Interviewer: The target is a hemerythrin-like domain-containing protein from an Acidobacteriota bacterium: MPTGTTDRQLLERLAVAHDGLRRRIEWLAASPPPAAVLDIGAAVVFHGVLEEHWLHASDTLLEPATVTQLAIEHARLADDLDLLGSLYDSHPDSPDLGPLADALLTRLRAHITRDDRVFYQSIPRLRGTPVRRSCSTG

The starting minibinder has 66 residues: MFKKLMKILKNMKKRAKNEIKKVKKSDDLSDEEKEEKIDELEDKLKNDDSIKKEADKLEAEDEKRQ

Here is the predicted structure of the unmutated complex.
């Protein structure tokens, strides 16, 4: 019989990795140089690899449509990073670099926000009990 | 996603190595400034190598599931 403890442990590992990426993004300036965005690119794409690995391996209770949506967002971010890097390498003075980096960061921040919502919605169902309180005053 | 990560890692490695070459050839930097910049770039390469090793492990696990 599968246990909810395994799923909870995997969600906790994902939350740790997710928090690490969030902190790296928070250390960036509001409009950072494109090179600074590229410097976190491996971490961004690896976050997607790790998240998809744990979601597929854990027999997660997340709906398949949600898992698919996250995978689409991961692929989009990776493609955005590839485009930014290619332009940076070939035309480092292009006026398009700043707007591309800014758009990428906007999508990345939105993705991280969705991950937060997905994990919060999943945790009570995976526990099978009320979160933190049993209806007592808090 | 593994293929996309490998492409990004390959390009980041190439970019960092080119930057190291530029730092070494600079006439405007002191030896100390060169060493600091090269150390930063080598740390980035080490981190990227660690990410690659983790991703290779995950790829092998995904192949077992298929």
């Amino acid at each position: 019989m599968p246990t909810g403890t395994t799923d909870r442990q995997l969600l906790e590992r994902l939350a740790v990795a997710h928090d690490g990426l969030r902190r790296r993004i928070e250390w960036l300036a509001a409009s950072p140089p494109p090179a600074a965005v590229l410097d976190i690119g491996a971490a961004v794409v690896f976050h997607g690899v790790l998240e998809e690995h744990w979601l597929h391996a854990s027999d997660t209770l997340l709906e398949p449509a949600t898992v698919t949506q996250l995978a689409i967002e991961h692929a989009r971010l990776a493609d955005d990073l590839d485009l930014l890097g290619s332009l940076y390498d070939s035309h480092p003075d292009s006026p398009d670099l700043g707007p591309l980096a800014d758009a990428l960061l906007t999508r990345l921040r939105a993705h991280i926000t969705r991950d937060d919502r997905v994990f919060y919605q999943s945790i009570p169902r995976l526990r099978g009990t009320p979160v933190r309180r049993s209806c007592s005053t808090g | 996603m593994f293929k996309k990560l490998m492409k990004i890692l390959k390009n980041m490695k190439k970019r960092a190595k080119n930057e190291i070459k530029k730092v070494k050839k600079s006439d405007d930097l002191s030896d100390e400034e060169k060493e600091e910049k090269i150390d930063e770039l080598e740390d980035k390469l080490k981190n990227d190598d660690s990410i690659k090793k983790e991703a290779d492990k995950l790829e092998a696990e995904d192949e077992k599931r298929q």

Where does it sit?

Designer: Its two helices lie across a helical surface, with target Val45, Phe46 and Val49 in the middle, Asp79, Asp82 and Asp89 along one side, and His53 on the other. All structures and effects here are computed, and none is confirmed by experiment. Each mutant is compared with the reference, the best design so far.

Interviewer: What happens with aspartate in place of the binder's Asn47?

Designer: The modelled interaction gets weaker. Neither residue, in the second helix, steadily touches the target. Binder Leu5 and Ala55 lose target Phe46 while other contacts form, so the effect may be indirect.

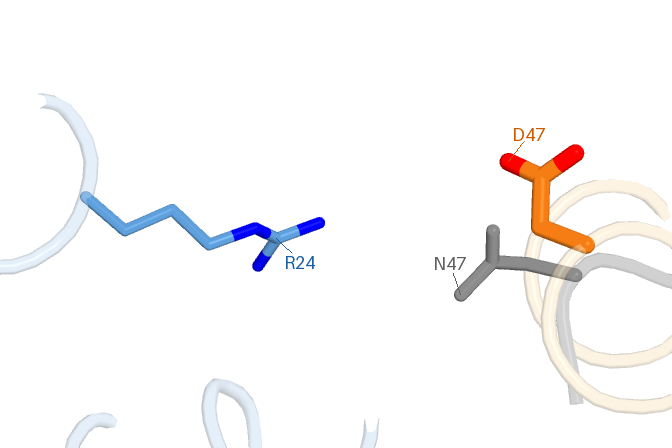
Aspartate in place of Asn47 near target Arg24, with old side chains gray, new ones orange and target residues blue. These views use one predicted model apiece and draw its polar contacts as dashes; the discussion ignores those that don't recur across predictions.

Interviewer: And phenylalanine in place of Met1, with alanine in place of Lys4?

Designer: The pair is predicted to impair binding severely, leaving no reliable placement. At the binder's tip, Met1 rests on target Gly48, His74 and Ala75, while Lys4 forms a salt bridge with target Asp79. Either loss could matter.

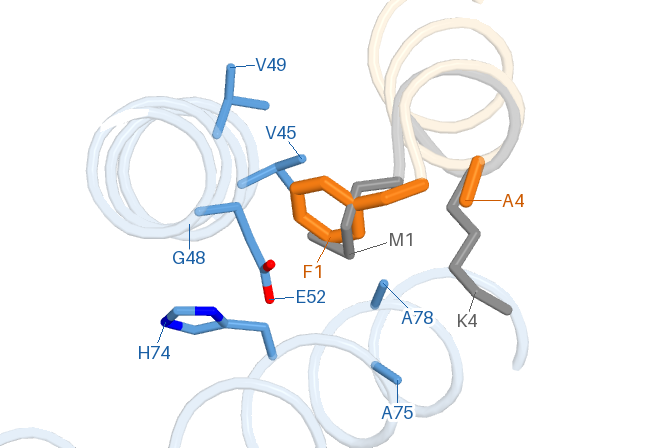
Phenylalanine in place of Met1 and alanine in place of Lys4, with target Gly48, His74 and Ala75.

Interviewer: What about tyrosine in place of Leu58?

Designer: That is predicted to boost binding. Tyrosine keeps leucine's contacts from the second helix to target Phe46, Leu50 and His53, and also reaches target Leu10, so the larger ring probably covers this nonpolar patch better. Binder Glu54 also meets target Arg13. This becomes the reference.

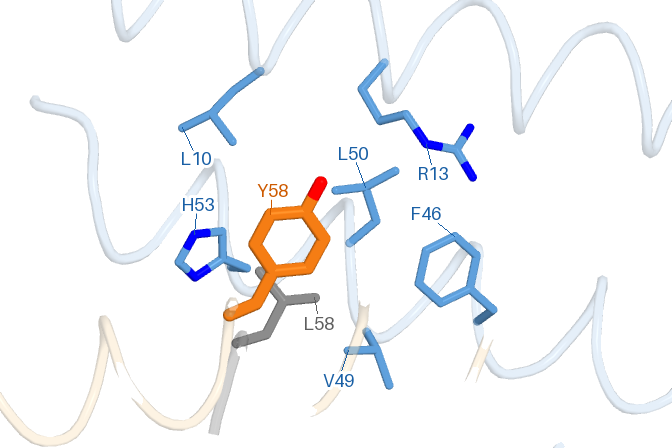
Tyrosine in place of Leu58, among target Leu10, Phe46, Leu50 and His53.

Interviewer: Valine in place of the binder's Lys13?

Designer: It is predicted to be very damaging, and the docking becomes uncertain. Lys13 has no lasting target partner, so contacts don't explain this. Valine's low helix propensity might unsettle the first helix.

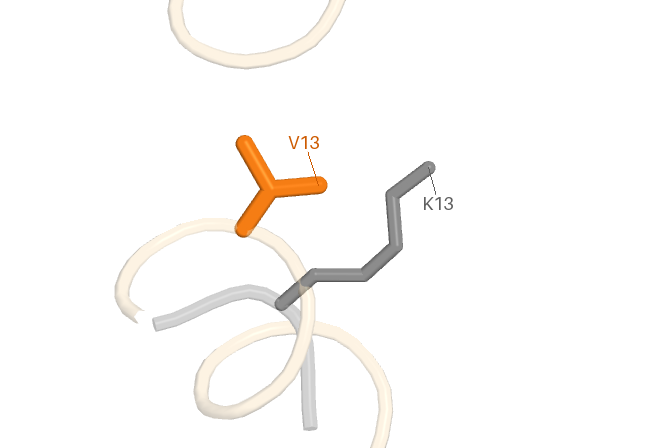
Valine in place of Lys13, overlaid on the reference pose, with no target residue close enough to draw.

Interviewer: Lysine in place of Arg15, plus asparagine in place of Glu61?

Designer: The modelled interaction gets far weaker, with no dependable pose. Arg15, in the first helix, lies against target Tyr88 and pairs with Asp89; Glu61, in the second, hydrogen-bonds to target His53. Shorter side chains may miss these partners, but their effects can't be separated.

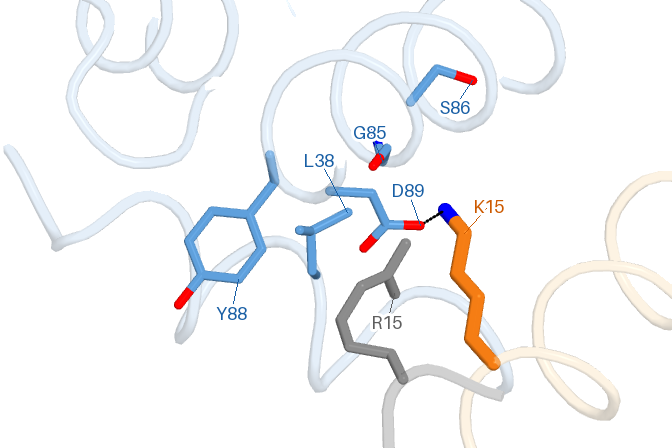
Lysine in place of Arg15, beside target Tyr88 and Asp89.

Interviewer: How about tyrosine in place of both Phe2 and Ile8?

Designer: Together they are predicted to improve binding. Either ring at position 2 only grazes target Val49. Ile8 touches target Leu81 and Asp82, whereas Tyr8 nestles against target Leu38, Gly41, Ala42 and Leu81 and hydrogen-bonds to the Leu38 backbone. That makes Tyr8 the likelier contributor, though it isn't isolated. Both enter the reference.

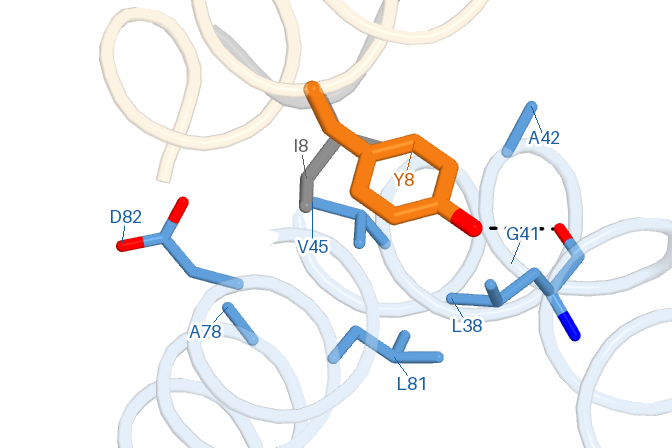
Tyrosine in place of Ile8, among target Leu38, Gly41, Ala42 and Leu81.

Interviewer: Tyrosine in place of Met1, with histidine in place of Glu61?

Designer: This is predicted to be very harmful, and no convincing complex emerges. Flexible Met1 fits among target Val45, Gly48, Val49 and His74, where a ring may be awkward. Glu61's bond to target His53 is also at stake.

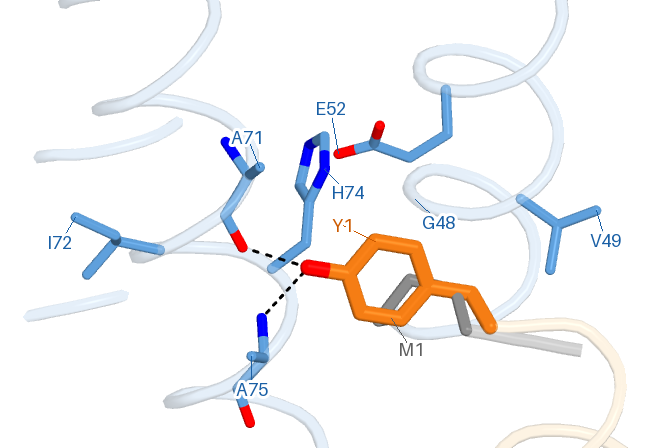
Tyrosine in place of Met1, near target Gly48, Val49 and His74.

Interviewer: Arginine in place of Lys7, and threonine in place of Asp62?

Designer: These are predicted to be tolerated, with little change. Arginine retains the salt bridge to target Asp82, and threonine still hydrogen-bonds to target His53. Some packing goes, but the preserved polar links may be enough. The reference stays.

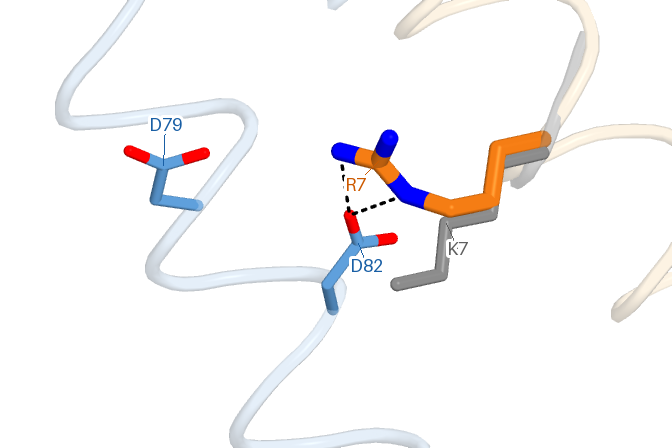
Arginine in place of Lys7, beside target Asp79 and Asp82.

Interviewer: Glutamate in place of Leu9, with aspartate in place of Arg15?

Designer: They are predicted to diminish binding sharply, leaving the pose unresolved. Leu9 merely brushes target Ala42, but Arg15 bonds to target Asp89 and the Gly85 backbone. Added negative charge plausibly suits this acidic side poorly.

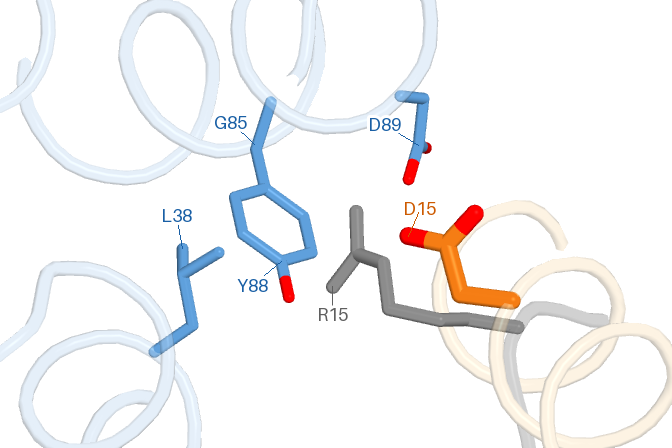
Aspartate in place of Arg15, overlaid on the reference pose near target Gly85, Tyr88 and Asp89.

Interviewer: Arginine in place of Tyr8, plus leucine in place of Arg65?

Designer: The modelled interaction gets much weaker, without a trustworthy arrangement. A charge replaces the ring in the largely nonpolar pocket by target Leu38 and Leu81, which may be costly. Arg65, near the binder's end, rests on target His56 and Ala57, so that substitution could contribute too.

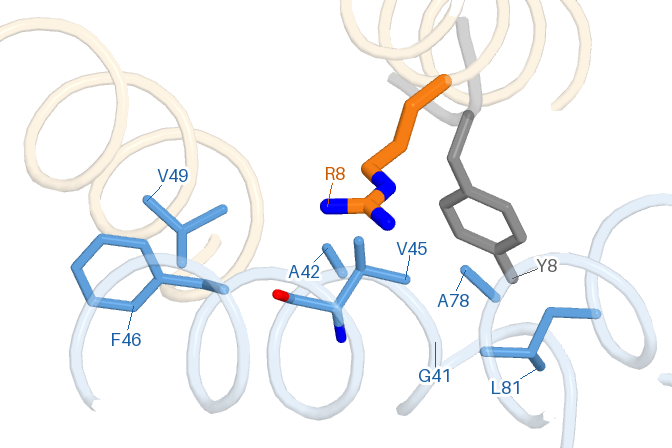
Arginine in place of Tyr8, overlaid on the reference pose near target Gly41, Ala42 and Leu81.

Interviewer: Tryptophan in place of Glu54, with threonine in place of Arg65?

Designer: The combination is predicted to impair binding. Tryptophan still touches target Arg13 and Phe46 but cannot make glutamate's salt bridge to Arg13. Threonine loses hold of target His56 and Ala57. Both losses may count.

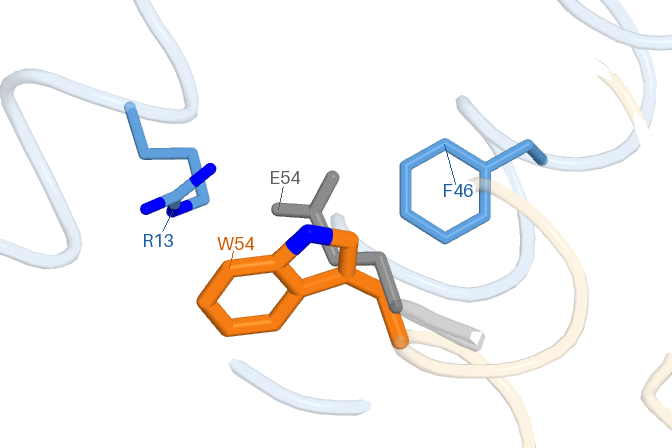
Tryptophan in place of Glu54, beside target Arg13 and Phe46.

Interviewer: What does serine in place of Leu5 do?

Designer: On its own, it is predicted to be highly damaging. Leucine sits against target Val45, Phe46 and Val49, whereas serine only skims the valines and Ala78. A small polar group apparently leaves this hydrophobic center underfilled.

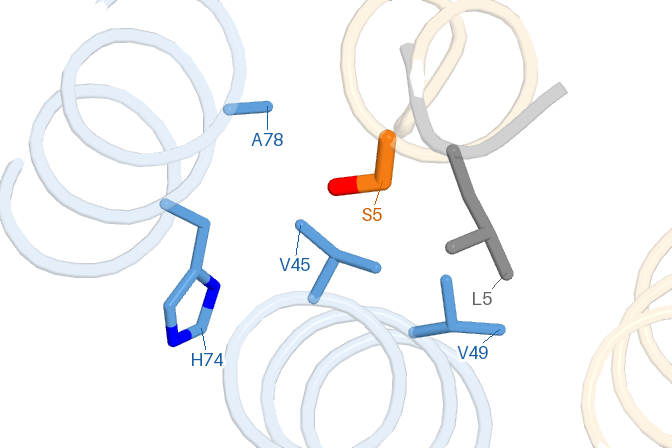
Serine in place of Leu5, with the old binder overlaid on the new pose near target Val45, Val49 and Ala78.

Interviewer: Glycine in place of Ala55?

Designer: That is predicted to be harmless, though no gain. Contact with target Phe46 fades, suggesting that alanine's methyl group adds little. The reference keeps alanine.

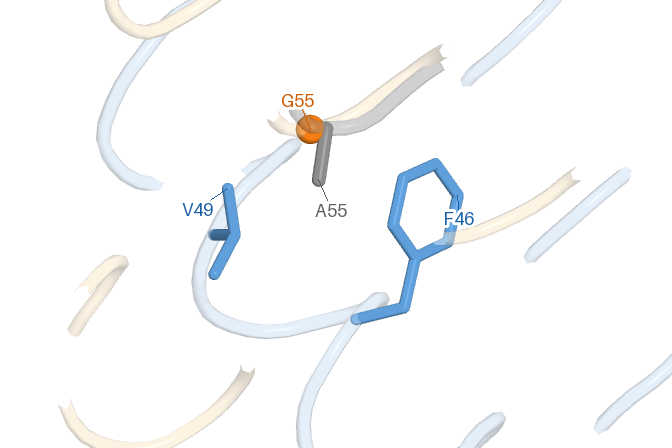
Glycine in place of Ala55, near target Phe46 and Val49.

Interviewer: Arginine in place of Lys4, and glycine in place of Glu61?

Designer: Binding is predicted to diminish. Arginine preserves the contacts with target Ala75, Ala78 and Asp79. Glycine forfeits the hydrogen bond to target His53 and may loosen the helix, making it the likelier cause, though that is unproven.

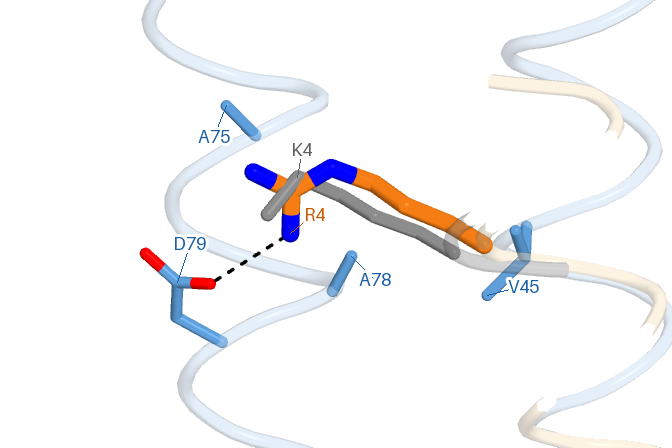
Arginine in place of Lys4, beside target Ala75, Ala78 and Asp79.

Interviewer: Lysine in place of Met1, with glutamine in place of Arg15?

Designer: This mutant is predicted to impair binding greatly, and its position becomes doubtful. It introduces charge beside target Val45 and Val49 and removes the charge that pairs with target Asp89. Either could be responsible.

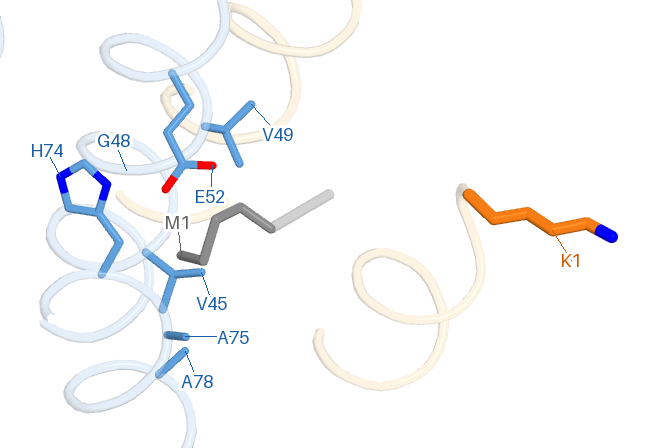
Lysine in place of Met1, overlaid on the reference pose near target Val45, Gly48, Val49 and His74.

Interviewer: And glutamate in place of Arg15, alone?

Designer: The modelled interaction gets far weaker. Arginine's contacts with target Gly85, Tyr88 and Asp89 vanish, and a negative charge now lies close to Asp89. Lost attraction and added repulsion probably combine, consistent with the other substitutions here, although lysine's result hints that charge alone may not suffice.

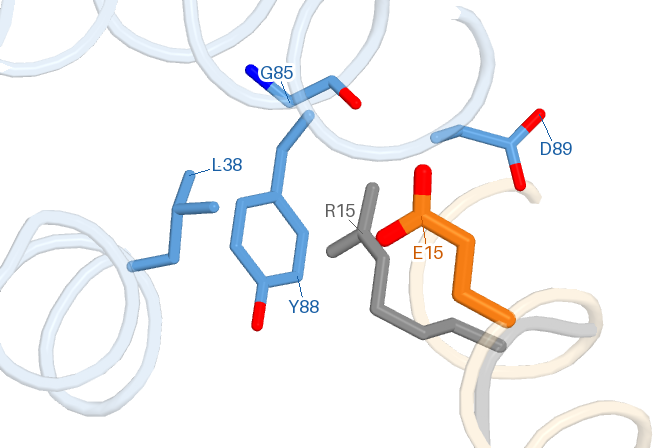
Glutamate in place of Arg15, near target Gly85, Tyr88 and Asp89.

Interviewer: Tryptophan in place of Glu54, now with glutamine in place of Glu61?

Designer: These are predicted to be harmful. The salt bridge to target Arg13 goes again, and glutamine makes no stable contact with target His53. Both mutants carrying Trp54 fall behind, but each has a second substitution.

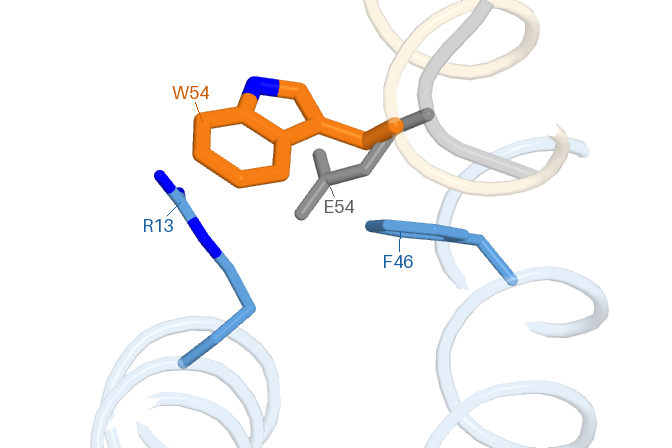
Tryptophan in place of Glu54, with target Arg13 and Phe46.

Interviewer: Leucine in place of the binder's Asp48, plus isoleucine in place of Glu63?

Designer: The pair is predicted to be advantageous and becomes the reference. Contacts hardly explain why: both residues at position 48 just graze target Ala42, and neither at 63 steadily touches the target, although binder Met12 regains target Asp39. Shedding negative charge against an acidic surface might help.

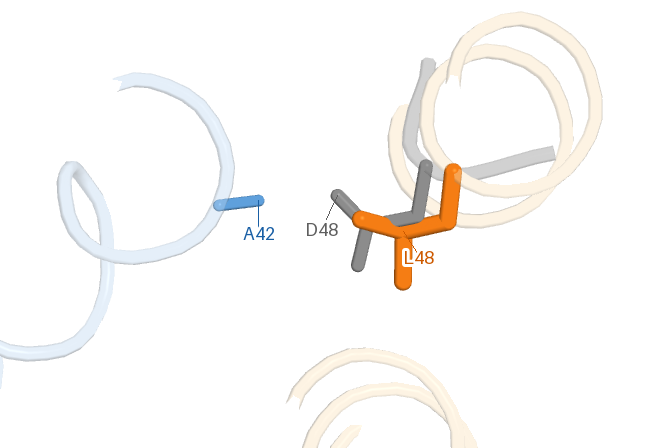
Leucine in place of Asp48, near target Ala42.

Interviewer: Which design comes out best overall?

Designer: That one, carrying Tyr2, Tyr8, Leu48, Tyr58 and Ile63. Its interface is modelled with confidence, and its predicted binding is far stronger than the starting design's: MYKKLMKYLKNMKKRAKNEIKKVKKSDDLSDEEKEEKIDELEDKLKNLDSIKKEADKYEAEDIKRQ

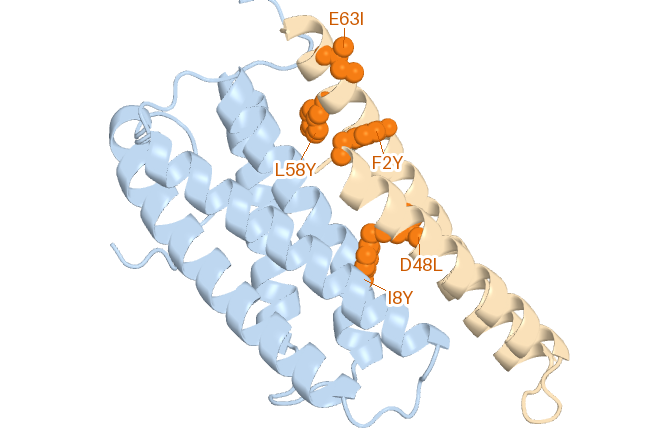
The final complex, with the target pale blue, the binder pale orange and side chains that differ from the start as orange spheres.

Interviewer: So what does this target want from a binder?

Designer: The predictions favor a hydrophobic center: binder Leu5 against target Val45, Phe46 and Val49, and Tyr58 reaching across to target Leu10. With less certainty, they favor Tyr8 bonding to the target's Leu38 backbone and a flexible, nonpolar Met1.

Around that center, they favor positive side chains at binder positions 4, 7 and especially 15, facing target Asp79, Asp82 and Asp89. Binder Glu54 appears to suit target Arg13, while Glu61 and a hydrogen-bonding residue at 62 suit target His53, though this evidence comes from paired substitutions.

They disfavor a small polar residue at binder position 5 and a negative charge at 15. Even positions without steady contacts need care, as valine at 13 and aspartate at 47 are both predicted to impair binding.